Student: What are we working with?

Tutor: The target is a bacterial histidine kinase, possibly one domain of it, and the binder is a nanobody. Both are numbered straight along the chain.

Target: MPVAEICSRGVVIANPDNSLRTVAELMRVHHVGSVVVTRDDAGLCRPLGIITDRDIVLALVAKDVSPDAVSAGDVMSEPLETIDENDEVWTALERMRSRGVRRLPVLGARGELVGIVSADDLLELVAEELSSLARIIGREQRQEVSRRSN

Starting nanobody: QVQLVESGGGLVQAGGSLRLSCAASGRTSSILAMGWFRQAPGKERESVAAILFILRSTHYADSVKGRFTISRDNSKNTVYLQMNSLKPEDTAVYYCAADIRRRRESSDEGLYWGQGTQVTVSS

Nothing here was measured in a lab: the structures are modelled, and each effect is judged by how well a structure prediction model rates the interface.

Student: The starting nanobody is the first template. Trial 1 makes three replacements in and around CDR2: A50F, R56I and H59Y. What happens?

Tutor: Together they are predicted to be harmless, with no real gain, so the template stays. Phe50 rests on the target's Ile136, as Ala50 did, and Ile56 still lies against Trp90. Tyr59 keeps His59's contact with Ile137 and adds Leu133, but Ser47 loses its side-chain hydrogen bond to the backbone of Ile136. Perhaps the gain and the loss roughly cancel.

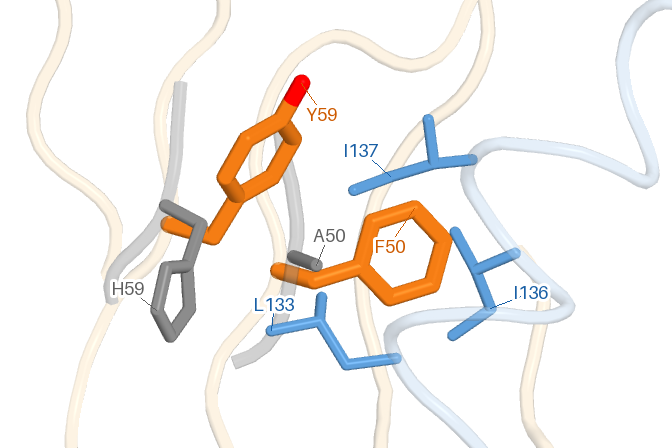
Close-up of A50F and H59Y with target residues Leu133, Ile136 and Ile137; old side chains are gray, new ones orange and target residues blue. Each close-up shows one of several predicted models, with close polar atoms joined by dashes; the discussion ignores those that don't recur across predictions.

Student: Trial 2 combines I54R in CDR2 with G110Y and L111N in CDR3. How does that fare?

Tutor: It comes out far behind in the prediction, and the template is kept. In the template, Ile54 nestles among the target's Met1, Val89, Leu125 and Glu129, while Leu111 sits on Ile136. The model can't place the variant reliably, so there are no new contacts to read. A likely reason is that charged Arg54 and polar Asn111 suit these largely greasy surroundings poorly.

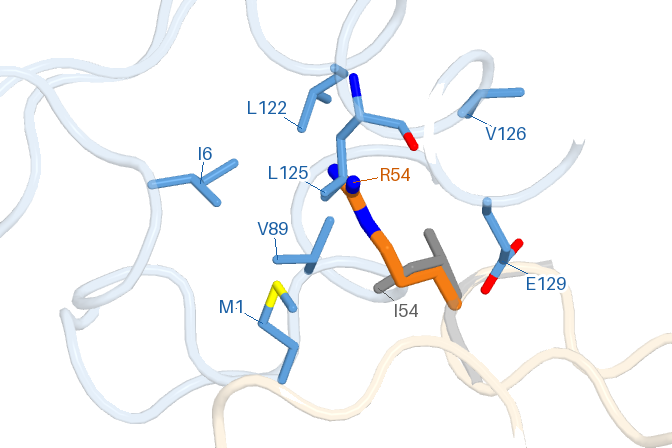
Close-up of I54R, laid onto the earlier design's pose, with target residues Met1, Val89, Leu125 and Glu129 among those drawn.

Student: Trial 3 also changes position 54, but to a neutral residue: I54N, with L52R beside it and R101S in CDR3. Is that better tolerated?

Tutor: No, it is less likely to bind, by the model, though the drop is smaller. The template stands. Asn54 gains hydrogen bonds to Glu129 and to the backbone of Met1, but gives up Ile54's contacts with Val89 and Leu125. Arg52 still touches Glu129 and Leu133. Ser101 keeps a hydrogen bond to Glu128 but loses Arg101's salt bridge there. The new polar bonds may not repay the lost hydrophobic contact.

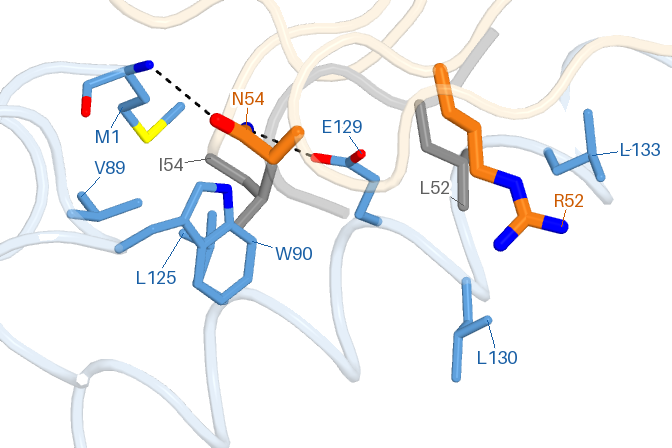
Close-up of L52R and I54N with target residues Val89, Trp90, Leu125, Glu129 and Leu133 among those drawn.

Student: Trial 4 replaces two CDR1 residues and one in CDR3: S29R, L32P and D99N. The last swaps an acid for its neutral look-alike. What is the effect?

Tutor: The predicted effect is strongly negative, so the template is unchanged. Ser29 hydrogen-bonds to Glu5 and touches Pro2, Leu32 lies on Glu128, and Asp99 pairs with Arg135 while hydrogen-bonding to Ser132. No dependable placement emerges for the variant. Asn99 has no charge with which to keep the salt bridge, which may contribute, but the three effects can't be separated.

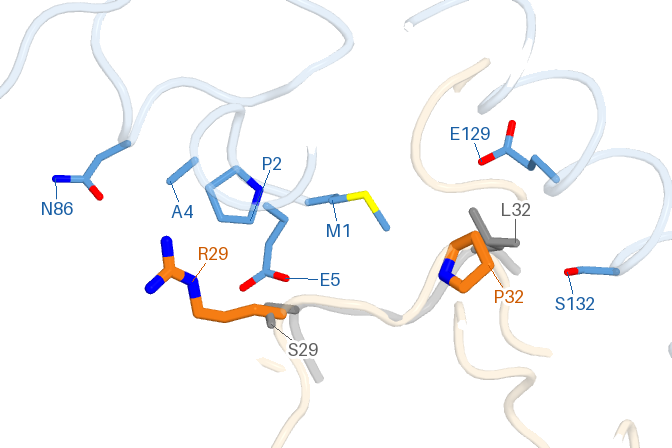
Close-up of S29R and L32P with target residues Pro2, Glu5, Glu129 and Ser132 among those drawn.

Student: Trial 5 tries a larger residue at 32, L32W, with L52N in CDR2 and D108Q in CDR3. Does the added bulk help?

Tutor: The set is predicted to be very harmful, and the template holds. Leu32 sits on Glu128, Leu52 on Glu129 and Leu133, and Asp108 forms a salt bridge with Arg147. Again the variant has no trustworthy pose. Gln108 can't keep that salt bridge, and polar Asn52 is a doubtful partner for Leu133, but nothing shows which replacement matters most.

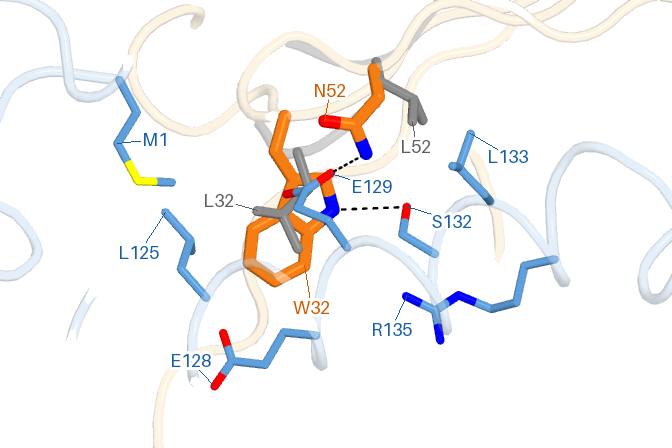
Close-up of L32W and L52N with target residues Glu128, Glu129 and Leu133 among those drawn.

Student: Trial 6 is gentler at position 54: I54L, together with R102K and E109P in CDR3. And the result?

Tutor: The model sees almost no difference, so the template remains. Leu54 keeps Val89, Leu125, Glu129 and the backbone hydrogen bond to Glu129; it loses Met1 but gains Trp90 and Val126. Lys102 and Pro109 make no lasting contact with the target. Leucine and isoleucine are similar in size and greasiness, which fits the small effect.

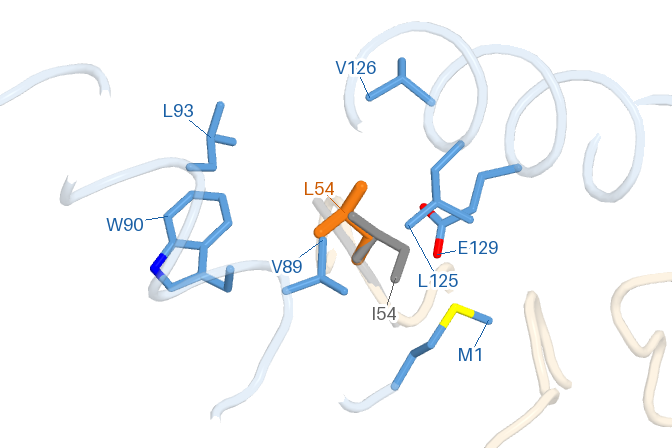
Close-up of I54L with target residues Met1, Val89, Trp90, Leu125, Val126 and Glu129 among those drawn.

Student: Trial 7 trims CDR2 with F53S and L55G, and adds R102T in CDR3. What does the trimming do?

Tutor: This one falls far behind in the prediction, leaving the template as it was. Ser53 loses Phe53's backbone hydrogen bond to Glu129. Gly55 keeps its own, but Leu55's contact with Val126 is gone. Thr102 reaches nothing lasting. Glycine has no side chain to cover the target, a plausible part of the cost.

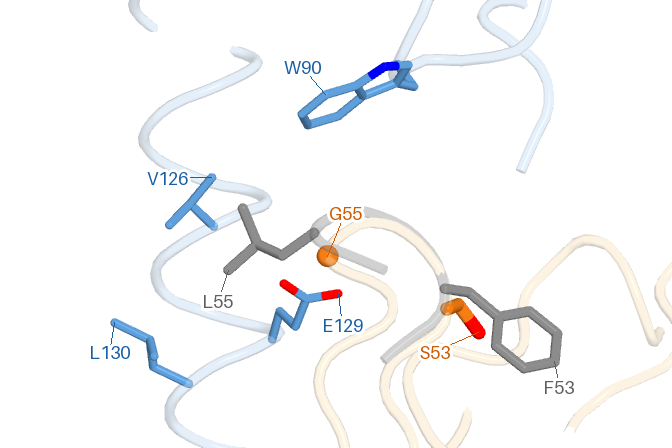
Close-up of F53S and L55G with target residues Trp90, Val126, Glu129 and Leu130.

Student: Trial 8 pairs L52A and I54L in CDR2 with R101Y in CDR3, which gives up the salt bridge to Glu128. Is that too much to lose?

Tutor: It comes out ahead, and this variant becomes the new template. Tyr101 still touches Leu125 and Glu128, and swaps Met1 for Ile6. Ala52 keeps Leu52's contacts with Glu129 and Leu133, while Leu54 still meets Leu125 and Glu129 and adds Trp90. Tyrosine's aromatic ring may suit this mixed greasy and acidic patch, but the gain belongs to the set.

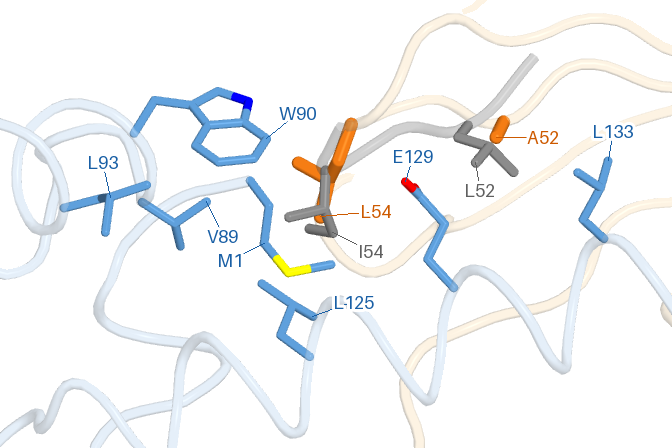
Close-up of L52A and I54L with target residues Trp90, Leu125, Glu129 and Leu133 among those drawn.

Student: From this new template, trial 9 makes G35T in CDR1, A52H in CDR2 and R103Y in CDR3. How does it do?

Tutor: It is much less likely to bind, by the model, so the trial 8 design stays the template. Arg103's side chain hydrogen-bonds to the backbone of Ala4 and Glu5, though it also lies near another positive residue, Arg9. Gly35 only grazes Ile136, and Ala52 meets Glu129 and Leu133. The variant's pose is too uncertain to show what fails; losing Arg103's hydrogen bonds is one candidate.

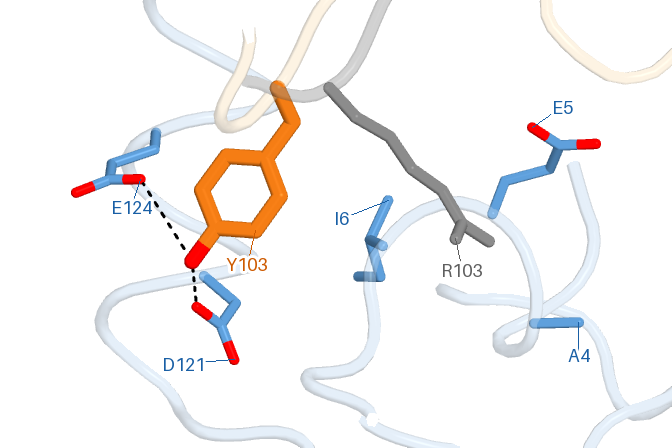
Close-up of R103Y with target residues Ala4, Glu5, Ile6, Asp121 and Glu124.

Student: Trial 10 stays in CDR3 with R102Y, R104K and G110Q. These residues hardly touch the target, so does it matter?

Tutor: It does: the set is predicted to be harmful, and the template is retained. Arg102 merely sits near Arg135, a like charge, while Arg104 and Gly110 make only slight contact. None of the new residues holds a lasting one. The contacts don't explain this result.

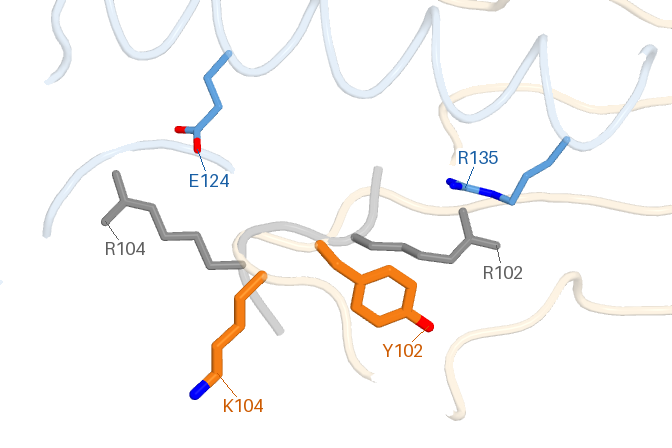
Close-up of R102Y and R104K with target residues Glu124 and Arg135.

Student: Trial 11 makes S30A in CDR1, S57I in CDR2 and S106D in CDR3. What changes?

Tutor: The predicted effect is positive, and this becomes the template. Ile57 now lies on Leu133, which Ser57 only grazed. Ala30 still brushes Met1 and Glu5, and position 106 has no lasting contact before or after. Greasy isoleucine against leucine is a reasonable explanation, though the three replacements weren't separated.

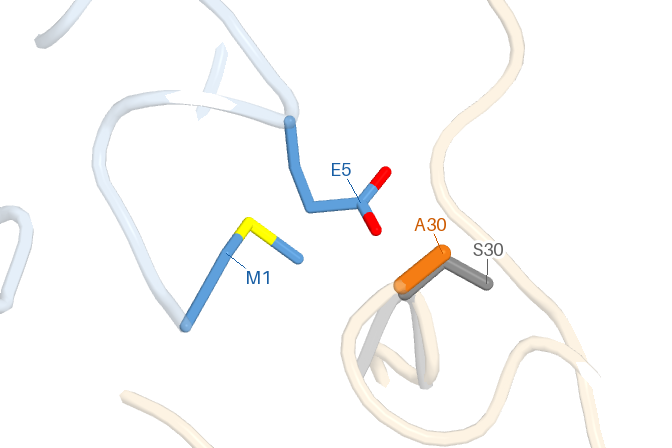
Close-up of S30A with target residues Met1 and Glu5.

Student: Trial 12 puts leucine back at position 52, A52L, alongside I31V in CDR1 and A97F at the start of CDR3. Does it pay?

Tutor: No, it comes out behind, so the trial 11 design remains the template. Leu52 touches the same Glu129 and Leu133 as Ala52, and Val31 still grazes Met1. Phe97 gains Ile136, but Leu32 and Ala33 lose Ser132, and Phe37 moves from Ile136 to Arg139. Phe97's bulk may disturb its neighbours.

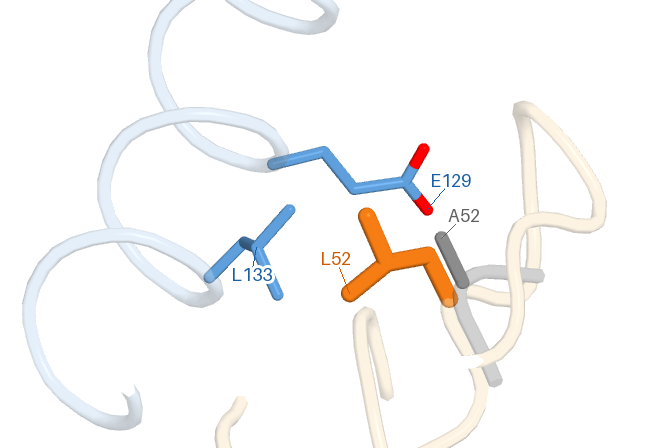
Close-up of A52L with target residues Glu129 and Leu133.

Student: Trial 13 takes A30R in CDR1, A50M in CDR2 and Y101N in CDR3. Can asparagine stand in for Tyr101?

Tutor: In this company, the prediction is strongly negative, and the template stays put. Asn101 hydrogen-bonds to Glu128 and keeps Leu125, but loses Glu5 and Ile6. Met50 adds Leu133 to Ala50's Ile136, and Arg30 still only brushes Met1 and Glu5. The whole pose shifts, and Arg27 loses its salt bridge with Glu5. Asparagine's smaller, non-aromatic side chain may be part of the reason.

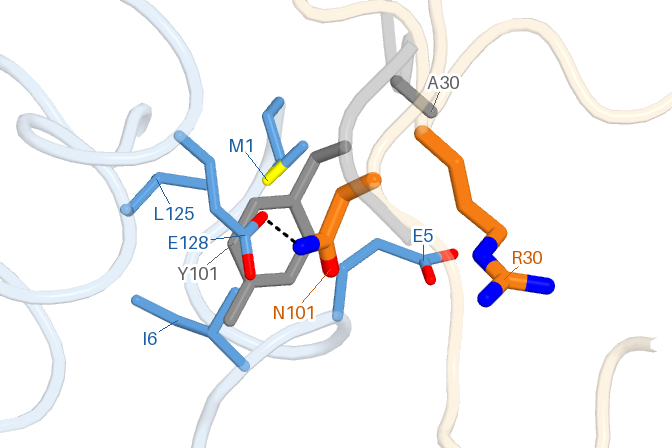
Close-up of A30R and Y101N with target residues Met1, Glu5, Ile6, Leu125 and Glu128.

Student: Trial 14 keeps everything hydrophobic: L54M and L55M in CDR2, L111F in CDR3. Is that a safe exchange?

Tutor: Not by the model, which finds the variant less likely to bind; the template is kept. Yet Met54 holds all of Leu54's contacts and adds Val89 and Val126. Met55 trades Trp90 for Glu129, and Phe111 stays on Ile136. The contacts don't account for the loss, a reminder that more of them needn't mean a better prediction.

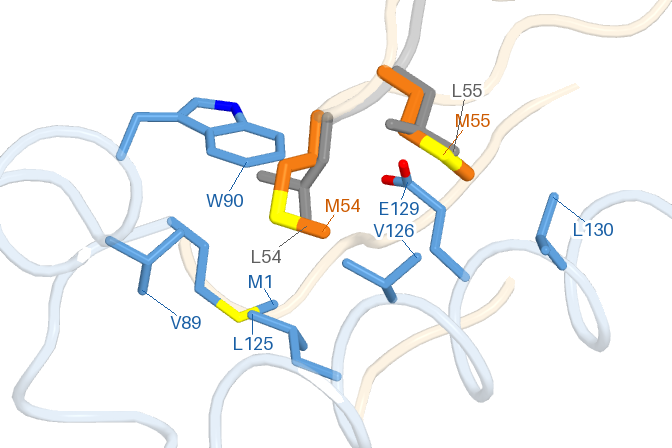
Close-up of L54M and L55M with target residues Val89, Trp90, Val126, Glu129 and Leu130 among those drawn.

Student: Trial 15 enlarges residues near Ile136: M34F and G35L in CDR1, and A97Y in CDR3. What follows?

Tutor: A large predicted loss, so the template is unchanged. Leu35 gains a firm contact with Ile136, Tyr97 only grazes it, and Phe34 loses even Met34's slight touch. Meanwhile Ser47 loses its hydrogen bond to the backbone of Ile136, and Leu32 and Ala33 lose Ser132. The added bulk probably upsets the surrounding fit.

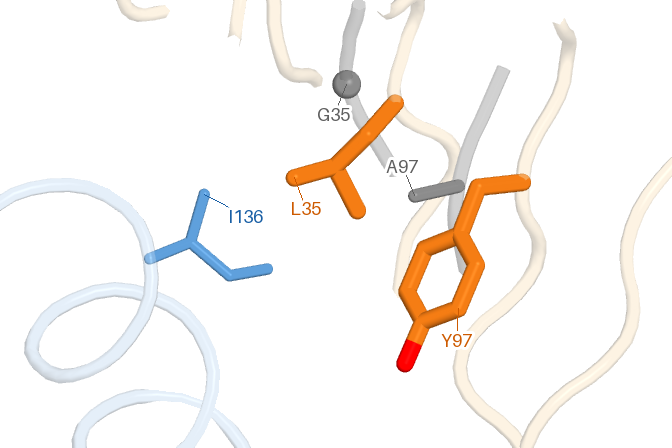
Close-up of G35L and A97Y with target residue Ile136.

Student: Trial 16 restores two starting residues, A30S and Y101R, and adds A33V in CDR1. Does the old salt bridge return?

Tutor: It does, but the variant is still predicted to be harmful, and the template stands. Arg101 pairs with Glu128 and hydrogen-bonds to the backbone of Glu5, but loses Leu125. Ser30 regains a hydrogen bond to Glu5, and Val33 adds Leu133 and Ile136 to Ser132. However, the pose shifts: Leu32 loses Met1, Ala50 loses Ile136 and Ala52 loses Leu133. The new polar bonds may not offset those losses.

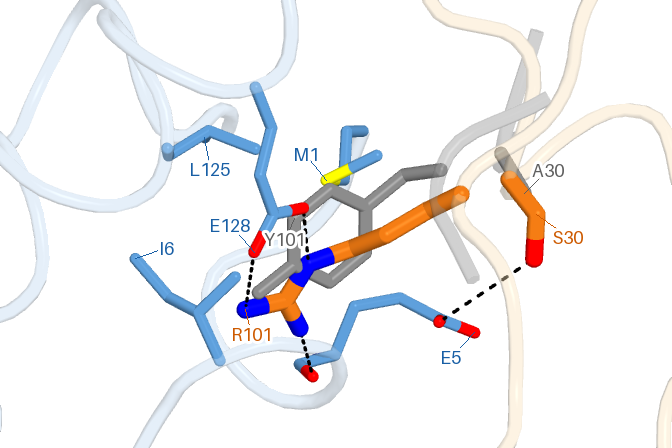
Close-up of A30S and Y101R with target residues Met1, Glu5, Ile6, Leu125 and Glu128.

Student: So which design is the overall best?

Tutor: The one from trial 11, carrying L52A, I54L, R101Y, S30A, S57I and S106D. It is predicted to be far better than the starting nanobody.

Best design: QVQLVESGGGLVQAGGSLRLSCAASGRTSAILAMGWFRQAPGKERESVAAIAFLLRITHYADSVKGRFTISRDNSKNTVYLQMNSLKPEDTAVYYCAADIYRRREDSDEGLYWGQGTQVTVSS

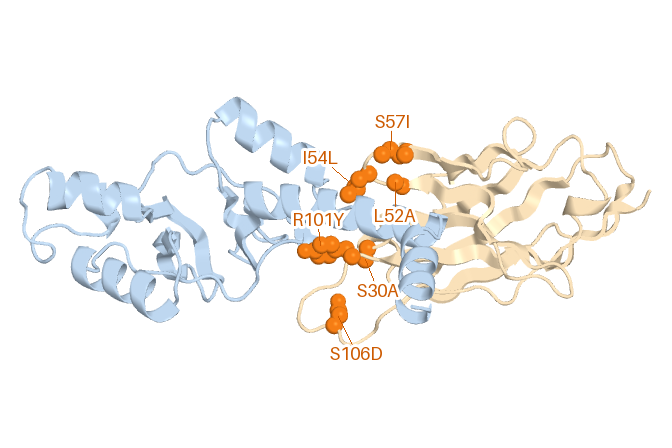
The whole final complex, with the target pale blue, the binder pale orange and the side chains that differ from the start shown as orange spheres.

Student: What does this target want from a binder?

Tutor: The predictions favor a greasy CDR2 edge. Position 54 suits leucine or isoleucine, facing Leu125 and Glu129; sets with arginine, asparagine or methionine there all fall behind. Leucine at 55 looks worth keeping, and isoleucine at 57 can cover Leu133. Alanine serves well at 52, where sets with arginine, asparagine or histidine do poorly.

In CDR3, tyrosine at 101 meets Glu5, Ile6, Leu125 and Glu128; sets with serine, asparagine or arginine there lose ground. Keep an acid at 99 for Arg135 and Ser132, and arginine at 103 for the backbone of Ala4. In CDR1, leucine at 32 is the safer choice over proline or tryptophan, and Arg27 offers Glu5 a salt bridge.

Avoid bulk at 35 and 97, near Ile136: every set that adds it falls behind. Since the replacements came in groups, treat each of these as a lead rather than a proven rule.